The target is the toxin component of a bacterial toxin-antitoxin system.

Target sequence: MKYYDWNKEKNDLLKIERDISFEQVVIAIESGGLLEIVKHPNSRKYPNQKIYLVNIDNYVYLAPFVEDEEKIFLKTIIPSKKATRKYLFKGGDTK

Starting antibody Fv, with heavy (HC) and light (LC) chains each numbered sequentially: VH: QVQLVQSGAEVKKPGASVKVSCKASGYDFDFGEVHWVRQAPGQGLEWMGYILPQVEYTKYNEKFKGKATMTSDTSASTAYMELSSLRSDDTAVYYCARVEYYKEYMGYWGQGTTVTVSS VL: DIVMTQSPSTLSASVGDRVTITCKASQSVRKSLAWYQQKPGKAPKLLISDATSLESGVPSRFSGSGSGTEFTLTISSLQPDDFATYFCQQRFGKSITFGQGTKLEIK

This is the structural model for those sequences.
């Protein structure tokens, strides 16, 4: 079973600047909030990086990560209005 | 190589608005930040905020809320910063700078845009 | 906001000198500190991240140290290209703040 890890200073920055934490991402993944795992869009530059798409309080976040045999290392957390609309809300176009 | 090219110098009167552009080139799609930093003549650096252009998330320095508006056009690889209600103490060089998503500090900078506000 | 105070404000030195610039934070920023170099009419250039990590392409004569509230930038043997203004910057608080700058001048 792999454990989650991250840069502690990055986590503090995310809490302060974006009101989100790596702990919240992990909780979401483990509690049914994981929507999808995708390859990094730039697979040439980042061939070993994937992205969790997670639902936290009805908003979708992107969490890029790298993985080895022992752990999953979370790199950052990106709030996504576009992914929120795509995965959680349909409509608005028909108003 | 990553390059940030900003729009040209502006001369404005008090009360006007200005919109500075920052066009990125030489990099693939990613989730980096674009920061805005100003420098008044002979002064130090003052951070204004950042935008995540791919997702239009913004974080402002409280001093600039209501004063600065950051936007982006990802199809044009361009970030924008608009200043409203200009005063003479807004005269400065305005820089855009990029932080790659796996980094925390400003590794790539635009050339700066001089905004002069005078009567 | 976290206030970053640099000393000295101006430093005169000769090629080959060892120079040290100090940055003091009004509260702990742990290791969340960067150093930038700025030459007249140019944008800042990132030298050091996370207090001690030398950026790619930056000469090894540059080094950073410190944590918490007190940090130093050291140039072990000053070169002509090093005459510039240096800024520290924290990214720990609500807002990013910079020190006021240290101008390094040729003696």
């Amino acid at each position: 079973m792999k454990y989650y890890d991250w840069n502690k200073e990055k986590n503090d920055l995310l809490k302060i600047e974006r009101d989100i934490s790596f702990e919240q991402v992990v909780i979401a993944i483990e509690s049914g909030g994981l929507l999808e795992i995708v390859k990094h869009p730039n697979s040439r530059k980042y061939p070993n990086q994937k992205i969790y798409l997670v639902n936290i309080d009805n908003y979708v976040y992107l969490a890029p990560f790298v993985e080895d045999e022992e752990k999953i290392f979370l790199k950052t957390i990106i709030p996504s209005k576009k992914a929120t609309r795509k995965y959680l809300f349909k409509g608005g176009d028909t108003k | 190589q990553v390059q940030l090219v900003q729009s040209g110098a502006e001369v404005k009167k008090p009360g006007a608005s200005v919109k500075v552009s920052c066009k990125a080139s030489g990099y693939d799609f990613d989730f980096g930040e674009v920061h805005w930093v100003r420098q008044a003549p002979g002064q130090g650096l003052e951070w204004m905020g950042y935008i995540l252009p791919q997702v239009e998330y913004t974080k402002y320095n409280e001093k600039f809320k209501g004063k600065a508006t950051m936007t982006s056009d990802t199809s044009a690889s361009t970030a924008y910063m608009e200043l409203s209600s200009l005063r003479s103490d807004d005269t400065a060089v305005y820089y855009c700078a990029r932080v790659e998503y796996y980094k925390e500090y400003m590794g790539y900078w635009g050339q700066g845009t001089t905004v002069t506000v005078s009567s | 906001d976290i206030v970053m105070t640099q000393s000295p404000s101006t430093l005169s030195a000769s090629v080959g000198d060892r120079v040290t610039i100090t940055c003091k934070a009004s509260q702990s920023v742990r290791k969340s500190l960067a150093w930038y170099q700025q030459k007249p009419g140019k944008a800042p250039k990132l030298l050091i991240s996370d207090a001690t990590s030398l950026e790619s392409g930056v000469p090894s004569r540059f080094s950073g140290s410190g944590s918490g509230t007190e940090f130093t930038l050291t140039i072990s043997s000053l070169q002509p290209d090093d005459f510039a203004t240096y800024f520290c910057q924290q990214r720990f608080g609500k807002s990013i703040t910079f020190g006021q700058g240290t101008k390094l001048e040729i003696k």

All structures and effects described here were predicted by computation, and none was checked by experiment.

## Mutant 1: HC 50

HC Y50->F caused a large predicted loss against the starting design, the first baseline. In CDR-H2, the tyrosine had hydrogen-bonded to target E17 and R18, whereas the mutant could not be placed reliably on the target. Phenylalanine lacks only the hydroxyl, which suggested that this charged patch needed a polar partner.

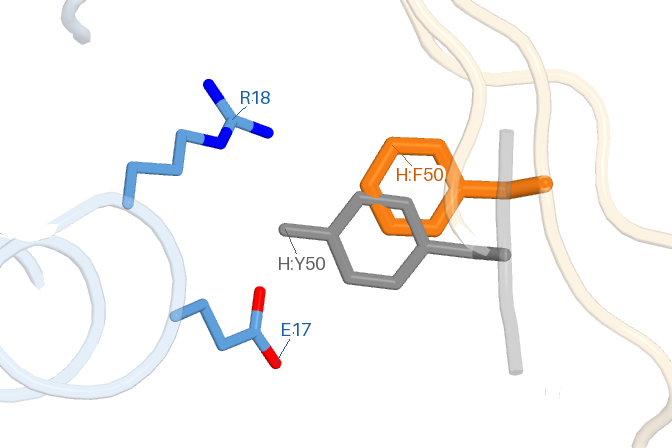
HC Y50->F near target E17 and R18, with the old side chain gray, the new one orange and target residues blue. Here and below, any dashes link polar atoms that lie close in one sampled model; the text counts only contacts that most of the models share.

## Mutant 2: HC 54

With HC Q54->Y, predicted affinity rose, and the mutant became the baseline. The CDR-H2 glutamine had made no steady contact, while tyrosine just reached target L62. HC K59 meanwhile stopped resting against target E17. A ring may have suited the nonpolar leucine, but so faint a contact hardly explained the gain.

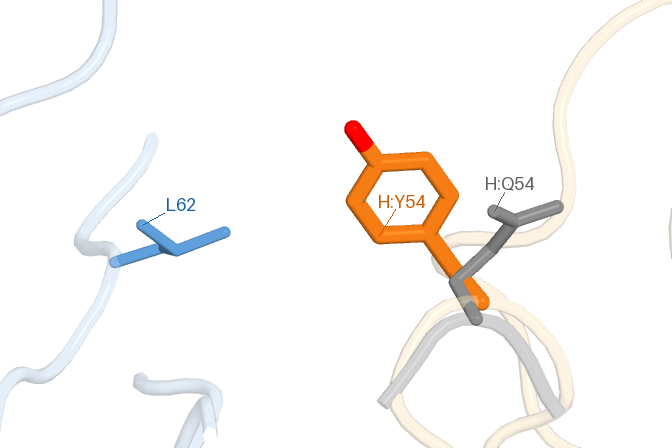
HC Q54->Y beside target L62.

## Mutant 3: HC 57

HC Y57->V came out far behind in the prediction and was dropped. This CDR-H2 tyrosine had lain against target R18 and P79 and hydrogen-bonded to the backbone of target E17. Valine gave no trustworthy binding arrangement, probably because its short, branched side chain could not span that surface.

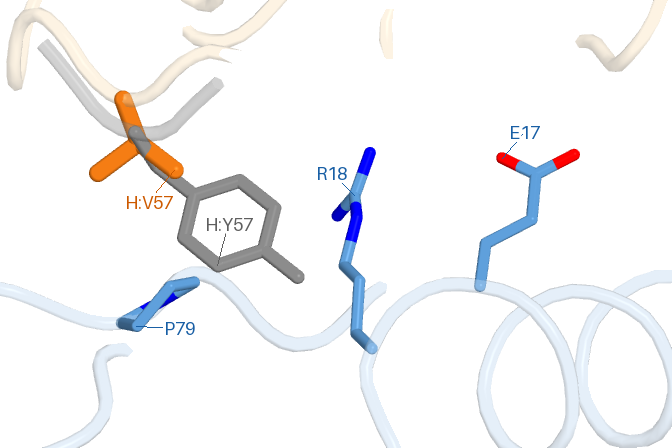
HC Y57->V with target E17, R18 and P79.

## Mutant 4: HC 101

HC Y101->W was computed to be strongly unfavorable, so the baseline stood. In CDR-H3, the tyrosine had nestled among target Y46, P64, K75 and T76, hydrogen-bonding to target Q49 and, through its backbone, to target K10. The mutant's placement was uncertain. The bulkier indole may have fitted poorly, and it offered no hydroxyl.

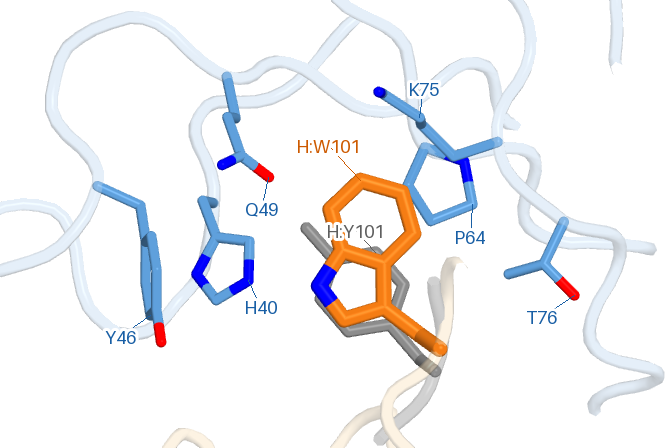
HC Y101->W among target H40, Y46, Q49, P64, K75 and T76.

## Mutant 5: HC 55

HC V55->T brought a predicted gain and was carried forward. Threonine kept this CDR-H2 position's contact with target I78, added target S80 and hydrogen-bonded to the backbone of target P79. HC Y54 also settled against target L62, and HC K59 returned to target E17. Since threonine resembles valine in shape, the likely advantage was a hydroxyl beside exposed loop backbone.

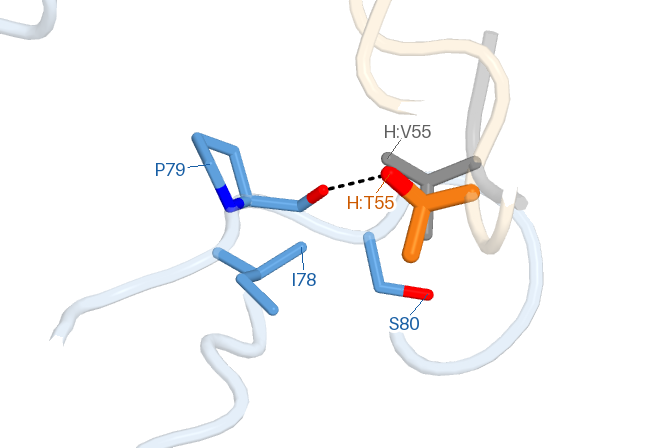
HC V55->T alongside target I78, P79 and S80.

## Mutant 6: LC 91 and 94

Predicted affinity fell sharply with LC R91->Y/K94->F, and neither swap was kept. In CDR-L3, LC R91 had touched target L13 and formed a salt bridge with target E17, despite the like charge of target R18 nearby. LC K94 had only grazed target I16. The mutant yielded no dependable complex, and the effects of the paired swaps could not be separated.

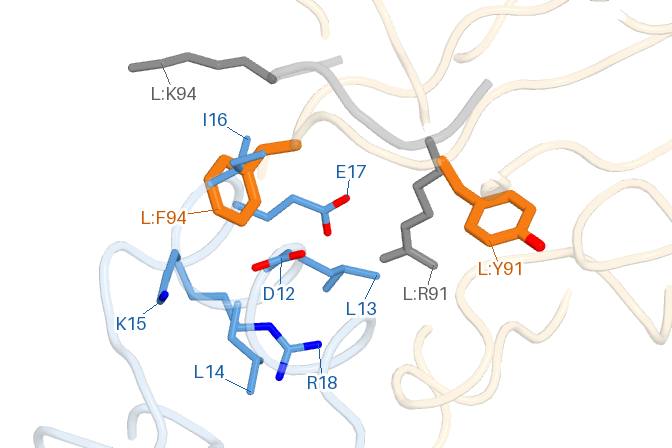
LC R91->Y/K94->F laid onto the earlier design's pose, beside target residues D12 through R18.

## Mutant 7: LC 91

LC R91->S alone produced a large predicted loss and was discarded. Again, no binding geometry could be assigned with confidence. Serine, like tyrosine, carries no charge, so losing the salt bridge to target E17 was a plausible cause in both mutants.

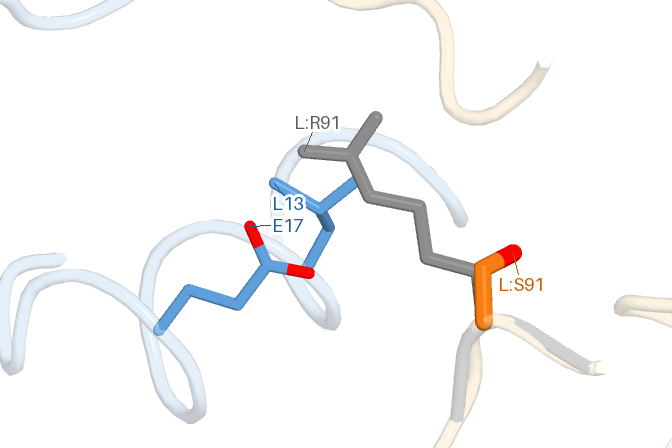
LC R91->S laid onto the earlier design's pose, near target L13 and E17.

## Mutant 8: HC 29 and LC 30

HC F29->M/LC R30->K left predicted affinity about the same, and the baseline was retained. In CDR-H1, methionine gave up the phenylalanine's packing against target H40 and P41. In CDR-L1, the salt bridge to target D12 dwindled to a marginal contact. Neither original interaction appeared essential.

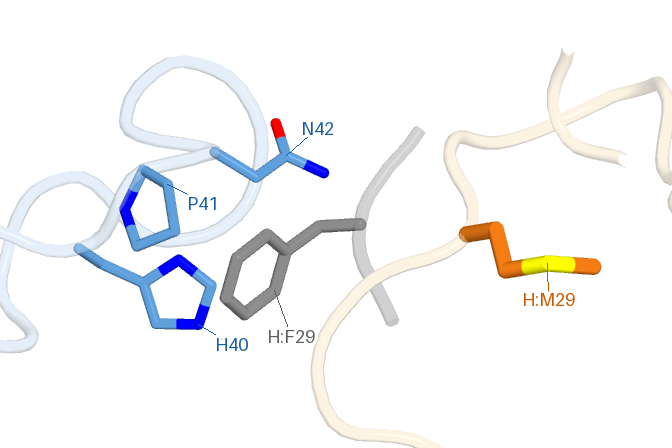
HC F29->M near target H40, P41 and N42.

## Mutant 9: HC 52

HC L52->F came out far ahead in the prediction and became the baseline. Leucine had contacted target R18 and I78, and phenylalanine touched only I78, but neighboring CDR-H2 residues gained contacts. The backbone of HC Y54 hydrogen-bonded to target K82, and that of HC T55 to the backbone of target K81 and K82.

In exchange, hydrogen bonds from HC Y57 to target E17 and from HC Y101 to target K10 disappeared, as did HC Y101's contact with target K75. The ring may have helped indirectly, by seating the loop for backbone pairing.

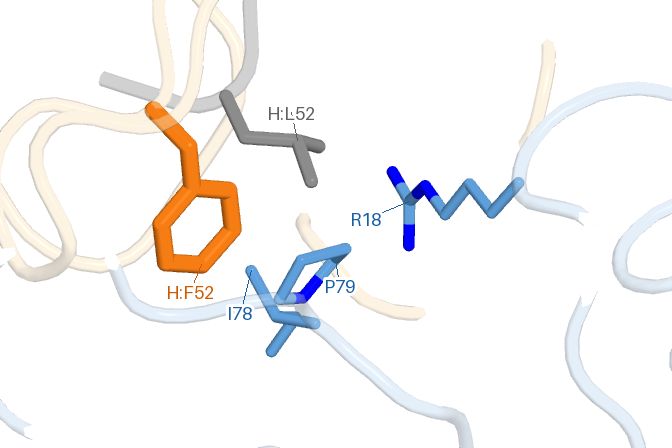
HC L52->F with target R18, I78 and P79.

## Mutant 10: HC 102 and LC 32

HC Y102->L/LC S32->F was computed to be favorable, and both swaps entered the baseline. The old residues had only brushed the target. Now the CDR-H3 leucine fitted against target K75 and T76, and the CDR-L1 phenylalanine covered target E9 and L13 on a helix.

LC K31 gained a salt bridge with target E9 and LC F92 met target D12, while HC F31 lost target P64. Closer packing probably helped, though neither swap could be credited alone.

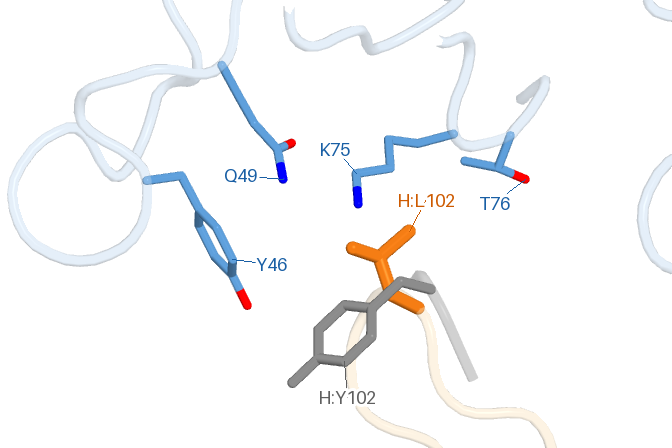
HC Y102->L near target Y46, Q49, K75 and T76.

## Mutant 11: LC 32

LC F32->Y was computed to be roughly neutral and was not adopted. A hydrogen bond to the backbone of target E9 replaced the packing against target E9 and L13, and LC R30 added packing with target D12. These changes seemed to offset each other.

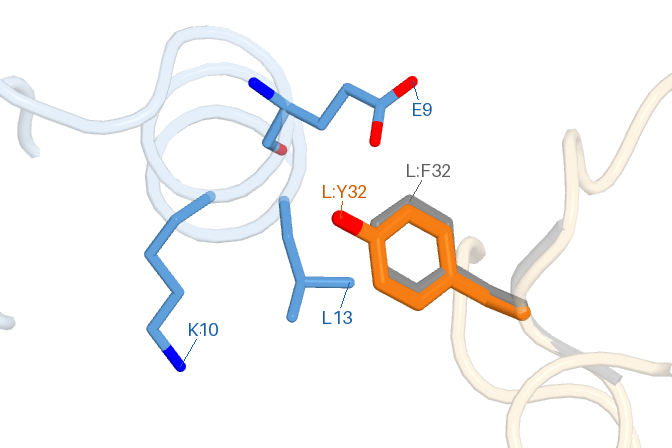
LC F32->Y beside target E9, K10 and L13.

## Mutant 12: LC 30

LC R30->K, now on its own, came out about level in the prediction, leaving the baseline in place. Here lysine preserved the salt bridge to target D12, and LC K31 gained packing against target E9. Either positive side chain apparently served.

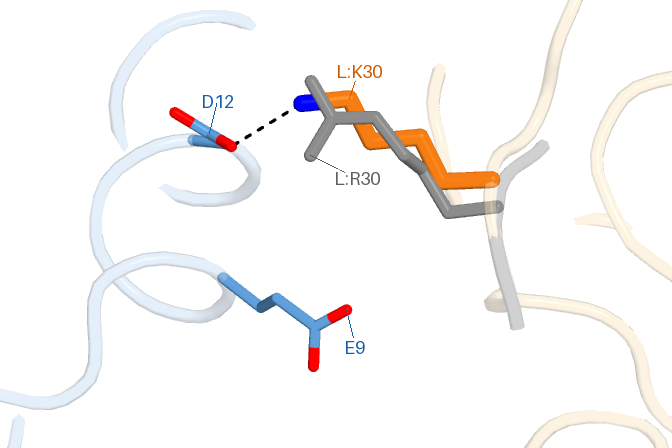
LC R30->K near target E9 and D12.

## Mutant 13: LC 30

Predicted affinity hardly moved with LC R30->Q, which was set aside. Glutamine hydrogen-bonded to target D12 in place of the salt bridge. Elsewhere, LC K94 formed a salt bridge with target D19, and HC Y101 lost its packing against target Q49. Charge thus appeared optional at LC 30, unlike at LC 91.

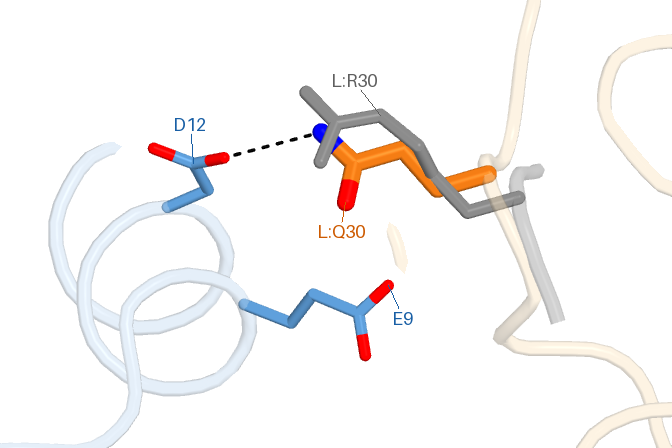
LC R30->Q with target E9 and D12.

## Mutant 14: HC 54 and 101

HC Y54->W/Y101->T led to a predicted loss, and both tyrosines stayed. Tryptophan still lay against target P41 and L62 but lost the backbone hydrogen bond to target K82. Threonine only skimmed target T76, whereas HC Y101 had contacted target H40, Y46, Q49 and P64, with a hydrogen bond to Q49. HC F31 regained target P64. The vacated site at HC 101 seemed the likelier cause, but neither swap was tested alone.

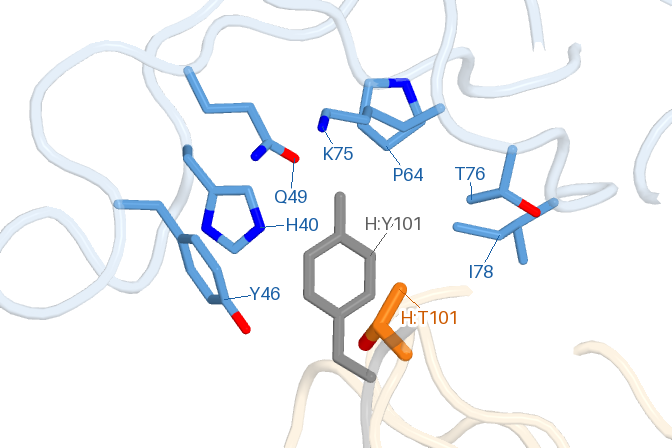
HC Y101->T amid target H40, Y46, Q49, P64 and T76.

## Mutant 15: HC 55

HC T55->S made little predicted difference, so threonine remained. Serine lost target I78 but kept the contact with target S80 and the hydrogen bonds to target P79, K81 and K82. HC L102 parted from target K75, and the salt bridge between LC K31 and target E9 opened. Together with the valine result, this suggested that the hydroxyl mattered more than the methyl group.

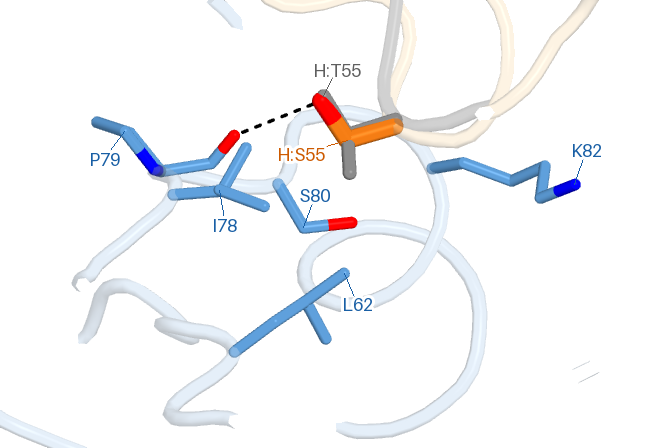
HC T55->S beside target L62, I78, P79, S80 and K82.

## Mutant 16: HC 27

HC Y27->F gave neither a clear predicted gain nor a loss, and the baseline held. The CDR-H1 tyrosine had leaned on target N42 and K45, while phenylalanine made no persistent contact. That patch probably contributed little.

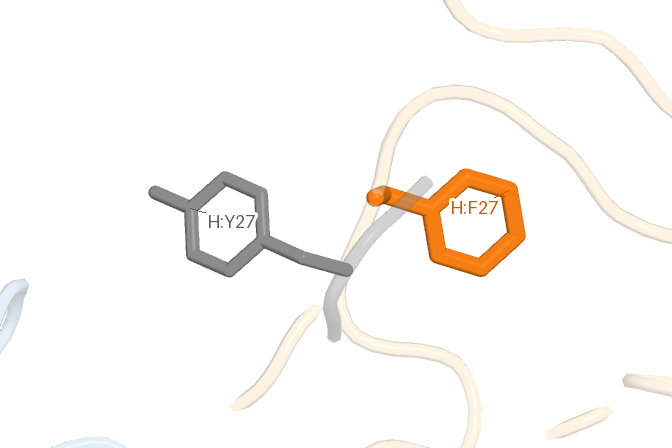
HC Y27->F, with the old binder laid onto the new pose and no target residue close enough to be drawn.

## Mutant 17: HC 57

With HC Y57->W, predicted affinity was essentially unchanged, and the swap was not kept. Tryptophan maintained the packing against target R18 and P79 and also reached target Y59. Given the large predicted loss with valine, a broad aromatic face seemed to be what counted here.

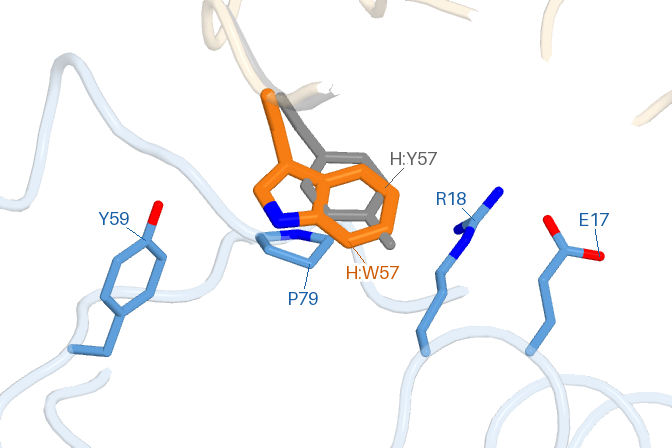
HC Y57->W with target E17, R18, Y59 and P79.

## The final design and the target's preferences

The best design was mutant 10, which combined HC L52->F/Q54->Y/V55->T/Y102->L with LC S32->F and came out far ahead of the start in the prediction.

Final sequence: VH: QVQLVQSGAEVKKPGASVKVSCKASGYDFDFGEVHWVRQAPGQGLEWMGYIFPYTEYTKYNEKFKGKATMTSDTSASTAYMELSSLRSDDTAVYYCARVEYLKEYMGYWGQGTTVTVSS VL: DIVMTQSPSTLSASVGDRVTITCKASQSVRKFLAWYQQKPGKAPKLLISDATSLESGVPSRFSGSGSGTEFTLTISSLQPDDFATYFCQQRFGKSITFGQGTKLEIK

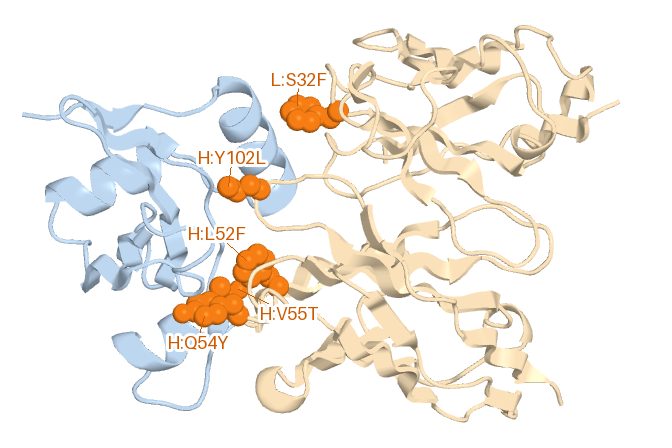
The final complex, with the target pale blue, the binder pale orange and side chains that differ from the start as orange spheres.

The predictions favored a CDR-H2 fitted closely along target I78 to K82, with phenylalanine at HC 52, tyrosine at HC 54 and a small hydroxyl-bearing residue at HC 55. Around target E17 and R18, they favored tyrosine at HC 50, a large aromatic at HC 57 and arginine at LC 91. Tyrosine suited HC 101, beside target Y46, Q49 and P64, and hydrophobic residues at HC 102 and LC 32 were favorable as a pair.

HC 27, HC 29 and LC 30 tolerated the swaps tried. The changes to avoid, by these predictions, were removing the hydroxyl at HC 50, shrinking HC 57, replacing LC R91 with a neutral residue, and enlarging or probably also shrinking HC 101.